The target is DNA polymerase III subunit psi from Aliagarivorans.

Target sequence: MISRQAKDYLKAMNIDIWLERRPAQLCPDVPLVVLSDAPLNARQQQLADRLTVVLGGAEKATVVAPARLSKDFPGWVLSVDAAQGADTRPKLLCASVDEMLEKVEAKRRVWAQLCQS

Starting minibinder sequence: EEDEEEIIKEVQDLGDELLDNPDKAPKAVKKILNKVKNEEVKKKVKKLLKKLIKFLKVFSKKK

This is the structural model for those sequences.
């Protein structure tokens, strides 16, 4: 049983507990974020890592769940799946990881996009 | 006067070609760099060509 003084102390600490329940929004200090709710497979991971190097980042891609990436993130964003909306972020790469793995035309679209940036 | 836009277009077209034929990249890169006389344009072209080489490596089967 908790005393009234202990209840008051726990209520004052509720701010920390309450903050733990809210999803954190990430704004990583990297040039590229890969959006995925699941771990990348080996081919997806290799492409993502190498493209991160192209964009001036480290040798490992930063993978973030779509709901966890801050809308203020200023870098490039890369989807894994082709079903992504293209018009919500200013620096969304115009082909997904899976499209580039499958089709040279997707690679060309991304290359053209990178030439214009 | 400014050949910058034409040279940038040439690099873009080269990337499209080399995505199918990456083995030709070293010679093609040297040829483009040798054509550029303006030093400011050459710096921009070098930066873009370095990006192209890295981009071609993204899809390399070797690791």
């Amino acid at each position: 049983m908790i005393s009234r003084q202990a209840k008051d102390y726990l209520k004052a600490m509720n701010i920390d507990i309450w903050l733990e329940r809210r999803p954190a929004q990430l704004c990583p200090d990297v040039p590229l974020v890969v959006l995925s709710d699941a771990p990348l497979n080996a081919r997806q991971q290799q492409l993502a890592d190498r493209l991160t190097v192209v964009l001036g980042g480290a040798e490992k891609a930063t993978v973030v769940a779509p709901a966890r990436l801050s809308k203020d993130f200023p870098g490039w964003v890369l989807s894994v799946d082709a079903a992504q909306g293209a018009d919500t972020r200013p620096k969304l790469l115009c082909a997904s990881v899976d499209e580039m793995l499958e089709k040279v035309e997707a690679k060309r679209r991304v290359w053209a996009q990178l030439c214009q940036s | 006067e400014e050949d910058e836009e034409e040279i940038i277009k040439e690099v873009q077209d080269l990337g499209d070609e080399l995505l199918d034929n990456p083995d030709k990249a070293p010679k093609a890169v040297k040829k483009i760099l040798n054509k550029v006389k303006n030093e400011e344009v050459k710096k921009k072209v070098k930066k873009l060509l370095k990006k192209l080489i890295k981009f071609l490596k993204v899809f390399s089967k070797k690791k």

All structures and binding outcomes described here are computed predictions, with no experimental measurement behind them.

The first mutant carries Q12I in binder helix 1, where Q12 rests against target C115 and forms a backbone hydrogen bond with W111. It is predicted to associate less readily than the starting design, which remains the current lead. I12 keeps both interactions, so the contacts do not explain the loss.

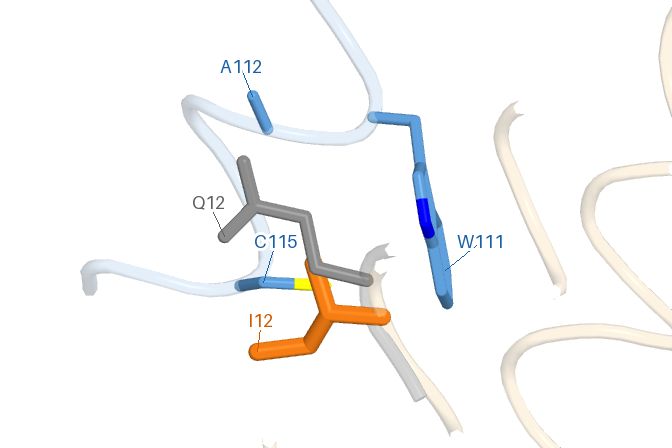
Q12I beside target W111, A112 and C115, with the old side chain gray, the new one orange and target residues blue. The close-ups each come from a single predicted structure, whose polar contacts are dashed; the text counts only contacts that most of the models share.

The next mutant combines D16E in helix 1 with S60M in the terminal loop. D16 lies against target R108, and the two original residues make backbone hydrogen bonds to R108 and R50, respectively. This mutant underperforms the current lead in predicted binding. The contacts persist, and the longer side chains find no new partners.

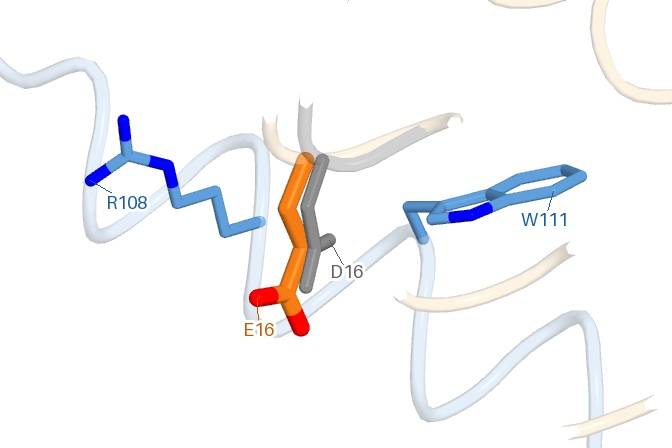
D16E beside target R108 and W111.

Q12W is paired with L48V in helix 3, replacing two residues that both contact target W111 and C115. By the model's reckoning, the mutant is a weaker binder than the current lead. W12 spreads across target W111, A112 and C115, but V48 scarcely reaches W111. Packing lost at one position may outweigh that gained at the other.

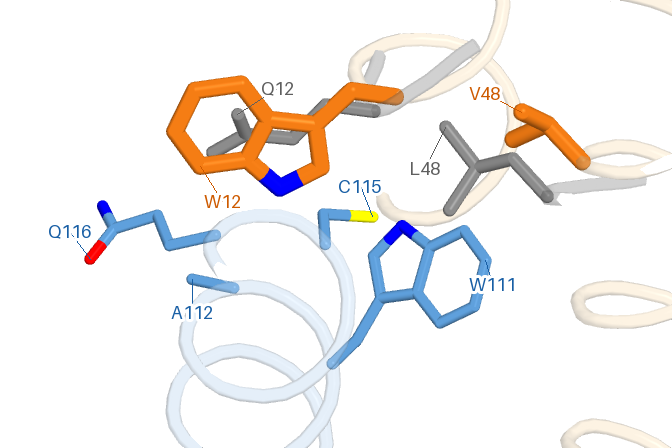
Q12W and L48V with target W111, A112, C115 and Q116.

G15S alters a helix 1 glycine that grazes target W111, and K57Q a helix 3 lysine with a backbone hydrogen bond to target R50. Together they sharply reduce predicted binding. S15 presses against W111 and the binder shifts, bringing its A25 and P26 onto target Y9 while losing backbone bonds to R50, R108 and W111. Position 15 may have little room for a side chain.

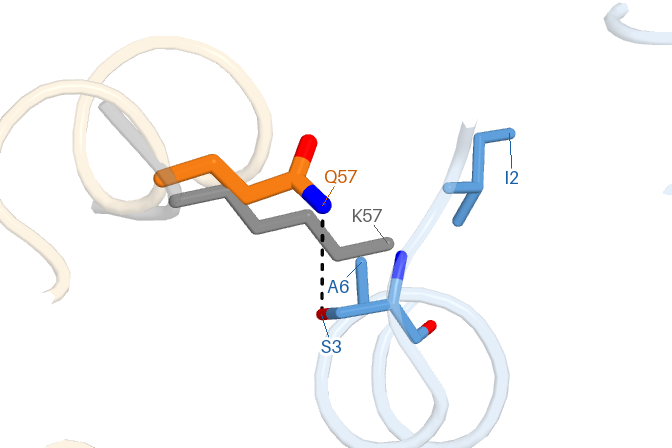
K57Q near target I2, S3 and A6, with the old binder laid onto the new pose.

K51L and F59E both fall in helix 3, where K51 contacts target W111 and F59 sits among target L47, M100 and K107. The mutant is expected to associate far less readily than the current lead. It cannot be placed reliably on the target. A charge in the largely nonpolar site of F59 is a plausible cause, although neither mutation is tested alone.

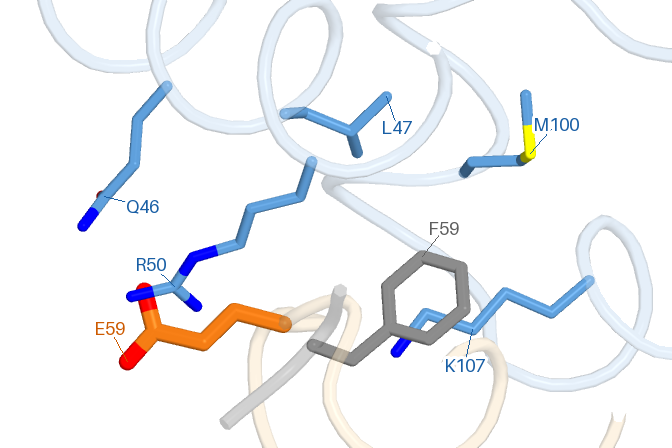
F59E with target Q46, L47, R50, M100 and K107.

G15V and K51Y replace two neighbours of target W111, the glycine touching it only lightly. The mutant underperforms the current lead in modelled binding. V15 meets W111, Y51 moves to target W18 and L26, and the shifted pose gains a salt bridge to R108 but loses backbone bonds to R108 and W111. This again suggests crowding at binder position 15, though the tyrosine may contribute.

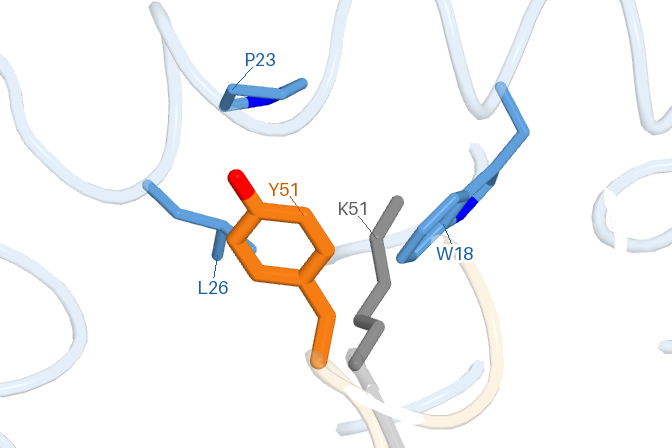
K51Y near target W18, P23 and L26, with the old binder laid onto the new pose.

In helix 3, L52F changes a leucine lying against target W111, and K54V a lysine that brushes target V54. The model rates this a much weaker binder than the current lead. F52 retains W111, and the new valine meets target A24, L26 and V54. The pose shifts, however, separating binder F55 from target L51 and breaking the bond from binder K57 to target R50. The added contacts apparently cannot replace the original fit.

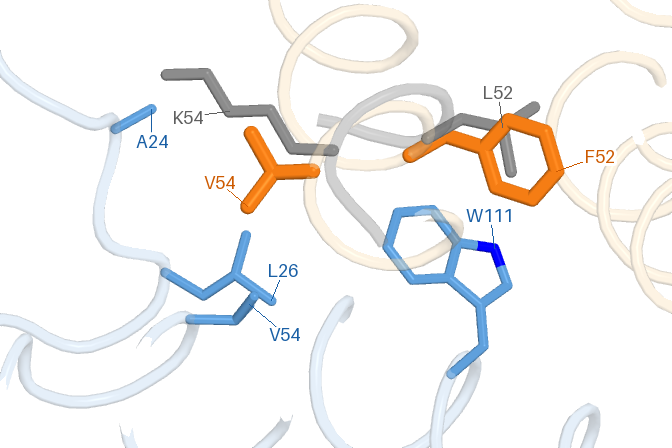
K54V and L52F with target A24, L26, V54 and W111, the old binder superimposed on the new pose.

K51M replaces the lysine against target W111, while K63Q changes the last residue, which skims target Q46 and R50. In this binder, the pair boosts predicted binding, and the mutant becomes the current lead. M51 reaches target L114 as well as W111, whereas Q63 stays peripheral. A flexible, uncharged side chain probably suits this hydrophobic patch, although the two effects are not separated.

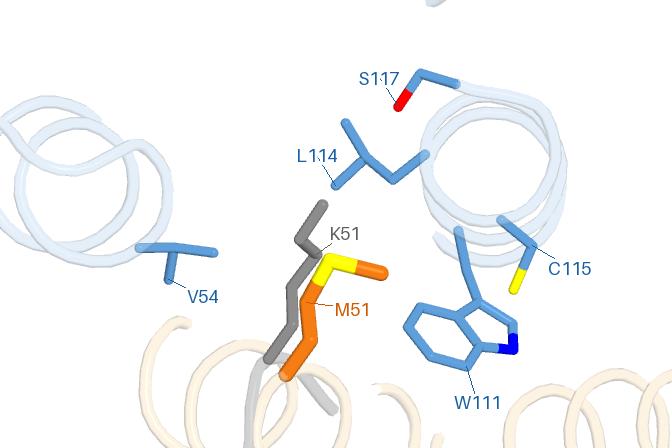
K51M with target V54, W111, L114, C115 and S117.

F55V shortens a helix 3 residue nestled among target L51, V110, W111 and L114, and K62R alters a loop residue with a backbone bond to target R50. The mutant is predicted to associate far less readily than the current lead. V55 only grazes target V54 and W111, and R62 has no lasting contact. Valine is probably too small to fill the space left by the ring.

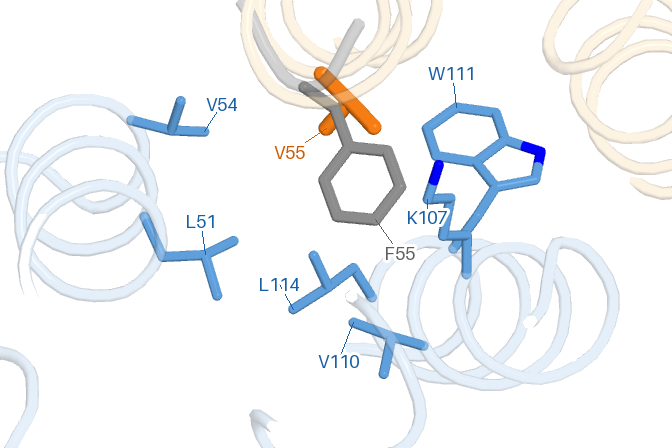
F55V with target L51, V54, K107, V110, W111 and L114.

D20V removes a helix 1 aspartate that formed a salt bridge with target R108 in the starting design but now only brushes V104 and R108. The mutant outperforms the current lead in predicted binding and takes its place. V20 touches the same residues just as lightly, while binder F55 regains contact with target K107. Valine may suit the edge of the interface better, but its own contacts offer little explanation.

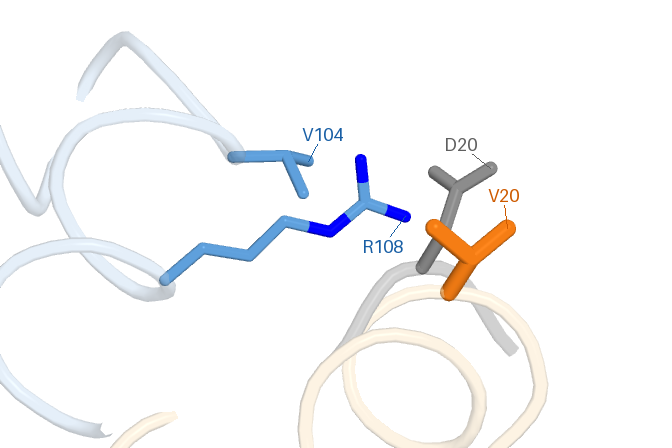
D20V beside target V104 and R108.

Q12L and D16G come next. In the current lead, Q12 contacts target A112 and C115 and hydrogen bonds to W111 and Q116, while D16 lies against target R108. By the model's reckoning, this is a weaker binder. L12 trades the Q116 hydrogen bond for packing, and G16 keeps only its backbone bond to R108. Glycine may cost both side-chain contact and helix stability.

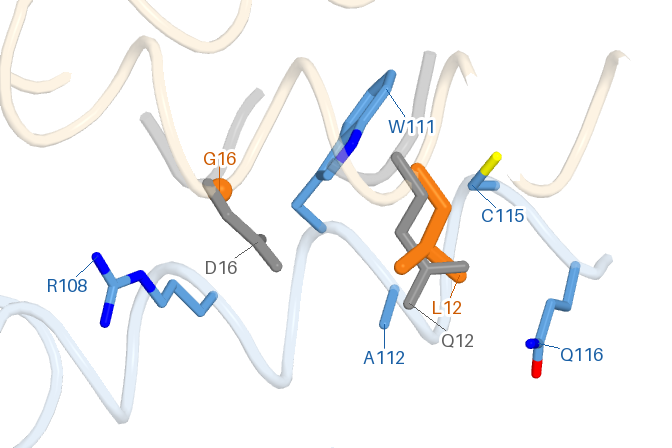
Q12L and D16G with target R108, W111, A112, C115 and Q116.

Q12I and D16N replace the same two residues, which face the target helix from R108 to Q116. The pair improves predicted binding, and both mutations enter the current lead. I12 packs against target A112, C115 and Q116, N16 preserves the R108 interactions, and binder V11 gains a backbone bond to W111. Since Q12I alone was unfavorable in the starting design, the benefit may come from N16 or depend on the changed background.

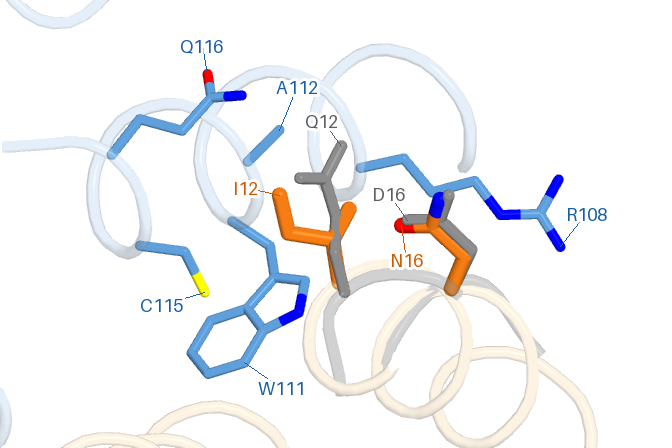
Q12I and D16N with target R108, W111, A112, C115 and Q116.

L52Q puts a polar amide in place of the leucine against target W111. The mutant is expected to associate far less readily than the current lead. Q52 still touches W111 and binder M51 gains target C115, but binder V11 loses its backbone bond. Contact alone seems insufficient here, perhaps because shielding an amide from water is costly without a hydrogen-bonding partner.

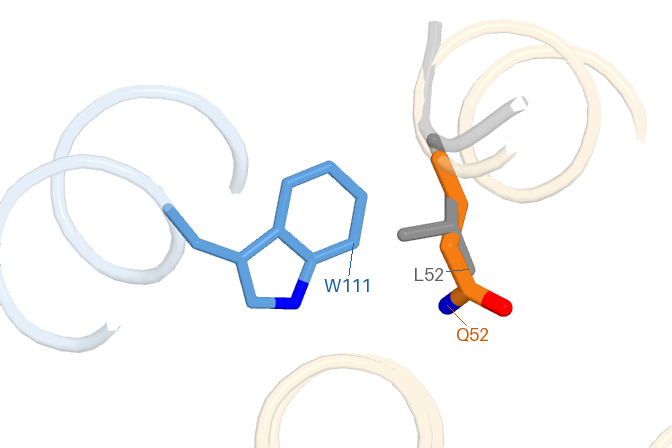
L52Q beside target W111.

L52M changes that leucine again, while F55L removes the ring contacting target L51, K107, V110, W111 and L114. The mutant falls far short of the current lead in predicted binding. M52 keeps W111, but L55 reaches only target V54 and W111, and binder V58 loses its L47 contact and R50 hydrogen bond. As with valine, a smaller aliphatic residue appears to be a poor substitute for F55.

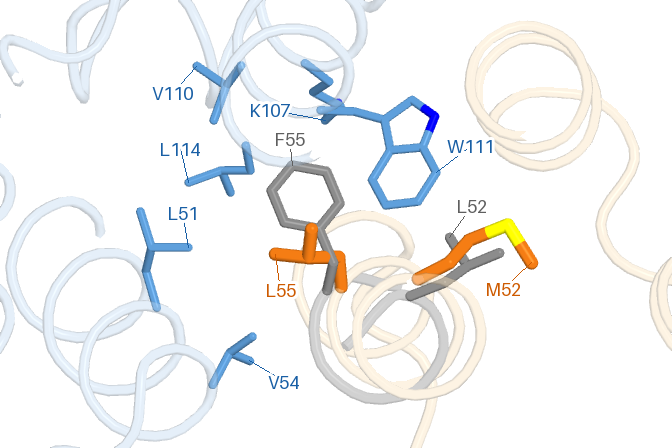
F55L and L52M with target L51, V54, K107, V110, W111 and L114.

V58T alters a helix 3 valine resting on target L47 and R50, and K61S a loop lysine with no stable target contact. The model finds the mutant about as good a binder as the current lead, which is retained. T58 keeps the backbone bond and packing at R50, and exchanges target L47 for L51. Threonine's similarity in shape to valine probably explains the tolerance.

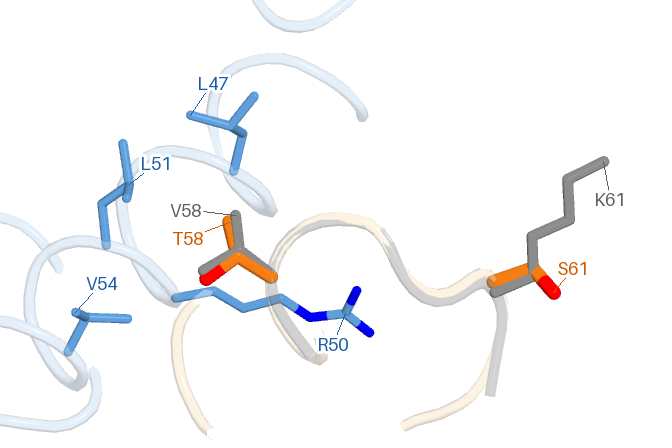
V58T and K61S with target L47, R50, L51 and V54.

V58T, at the same site against target L47 and R50, is next combined with K62N, whose lysine now only skims R50. The pair leaves predicted binding essentially unaltered and is not carried forward. T58 behaves as before, and N62 makes no persistent contact, suggesting that this loop side chain contributes little.

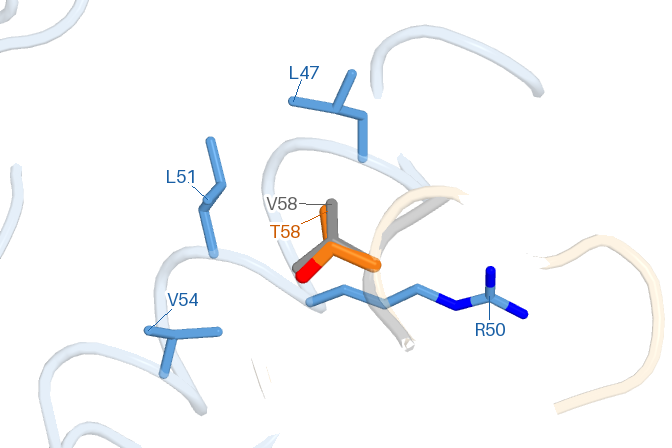
V58T with target L47, R50, L51 and V54.

F55K and V58E introduce charges in place of the ring beside target W111 and L114 and the valine against target L47 and R50. The mutant is predicted to associate far less readily than the current lead. No dependable bound arrangement emerges, consistent with a mostly hydrophobic surface that accommodates buried charges poorly.

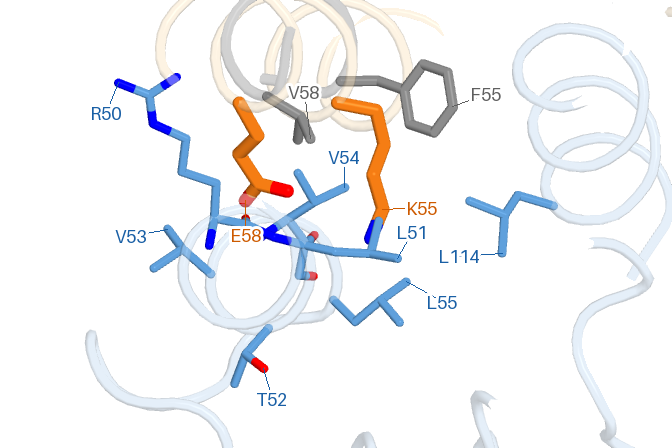
F55K and V58E laid onto the earlier design's pose, with target R50, L51, T52, V53, V54, L55 and L114.

The best design overall is therefore the Q12I and D16N mutant, which also inherits D20V, K51M and K63Q. Its predicted binding is far better than that of the starting design, and its interface is modelled with confidence.

Final sequence: EEDEEEIIKEVIDLGNELLVNPDKAPKAVKKILNKVKNEEVKKKVKKLLKMLIKFLKVFSKKQ

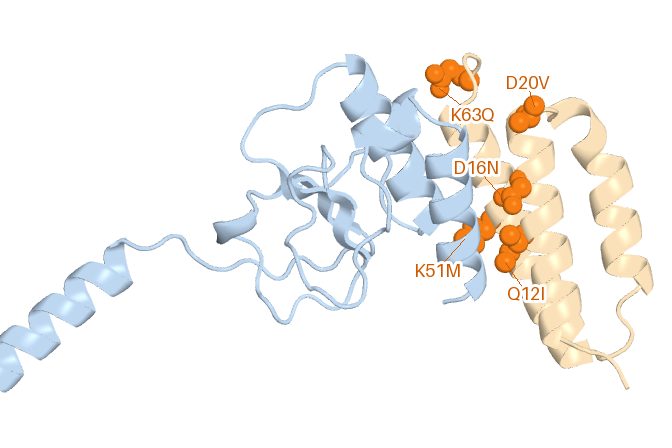
The final complex, with the target pale blue, the binder pale orange and side chains that differ from the start as orange spheres.

The predictions favor a binder that lays two helices around target W111 and covers the adjoining nonpolar surface. Helix 3 carries most of this packing, with aromatic F55 among target L51, K107, V110, W111 and L114, and F59 against target L47, M100 and K107. Leucines at binder positions 48 and 52 and a methionine at 51 complete the patch. Position 58 accepts a small branched residue, valine or threonine, and joins positions 57 and 60 in backbone hydrogen bonds to target R50. On helix 1, the favored combination is I12 with N16, along with glycine at 15, L19 against target K107 and R108, and valine rather than aspartate at 20.

The changes to avoid, inferred mostly from paired mutations, are charges at binder positions 55, 58 and 59, smaller residues at 48 or 55, a polar or bulkier residue at 52, added bulk at 15 and glycine at 16. Contacts gained by shifting the whole binder do not improve predicted binding in any of these mutants, so the predictions favor refining the existing pose.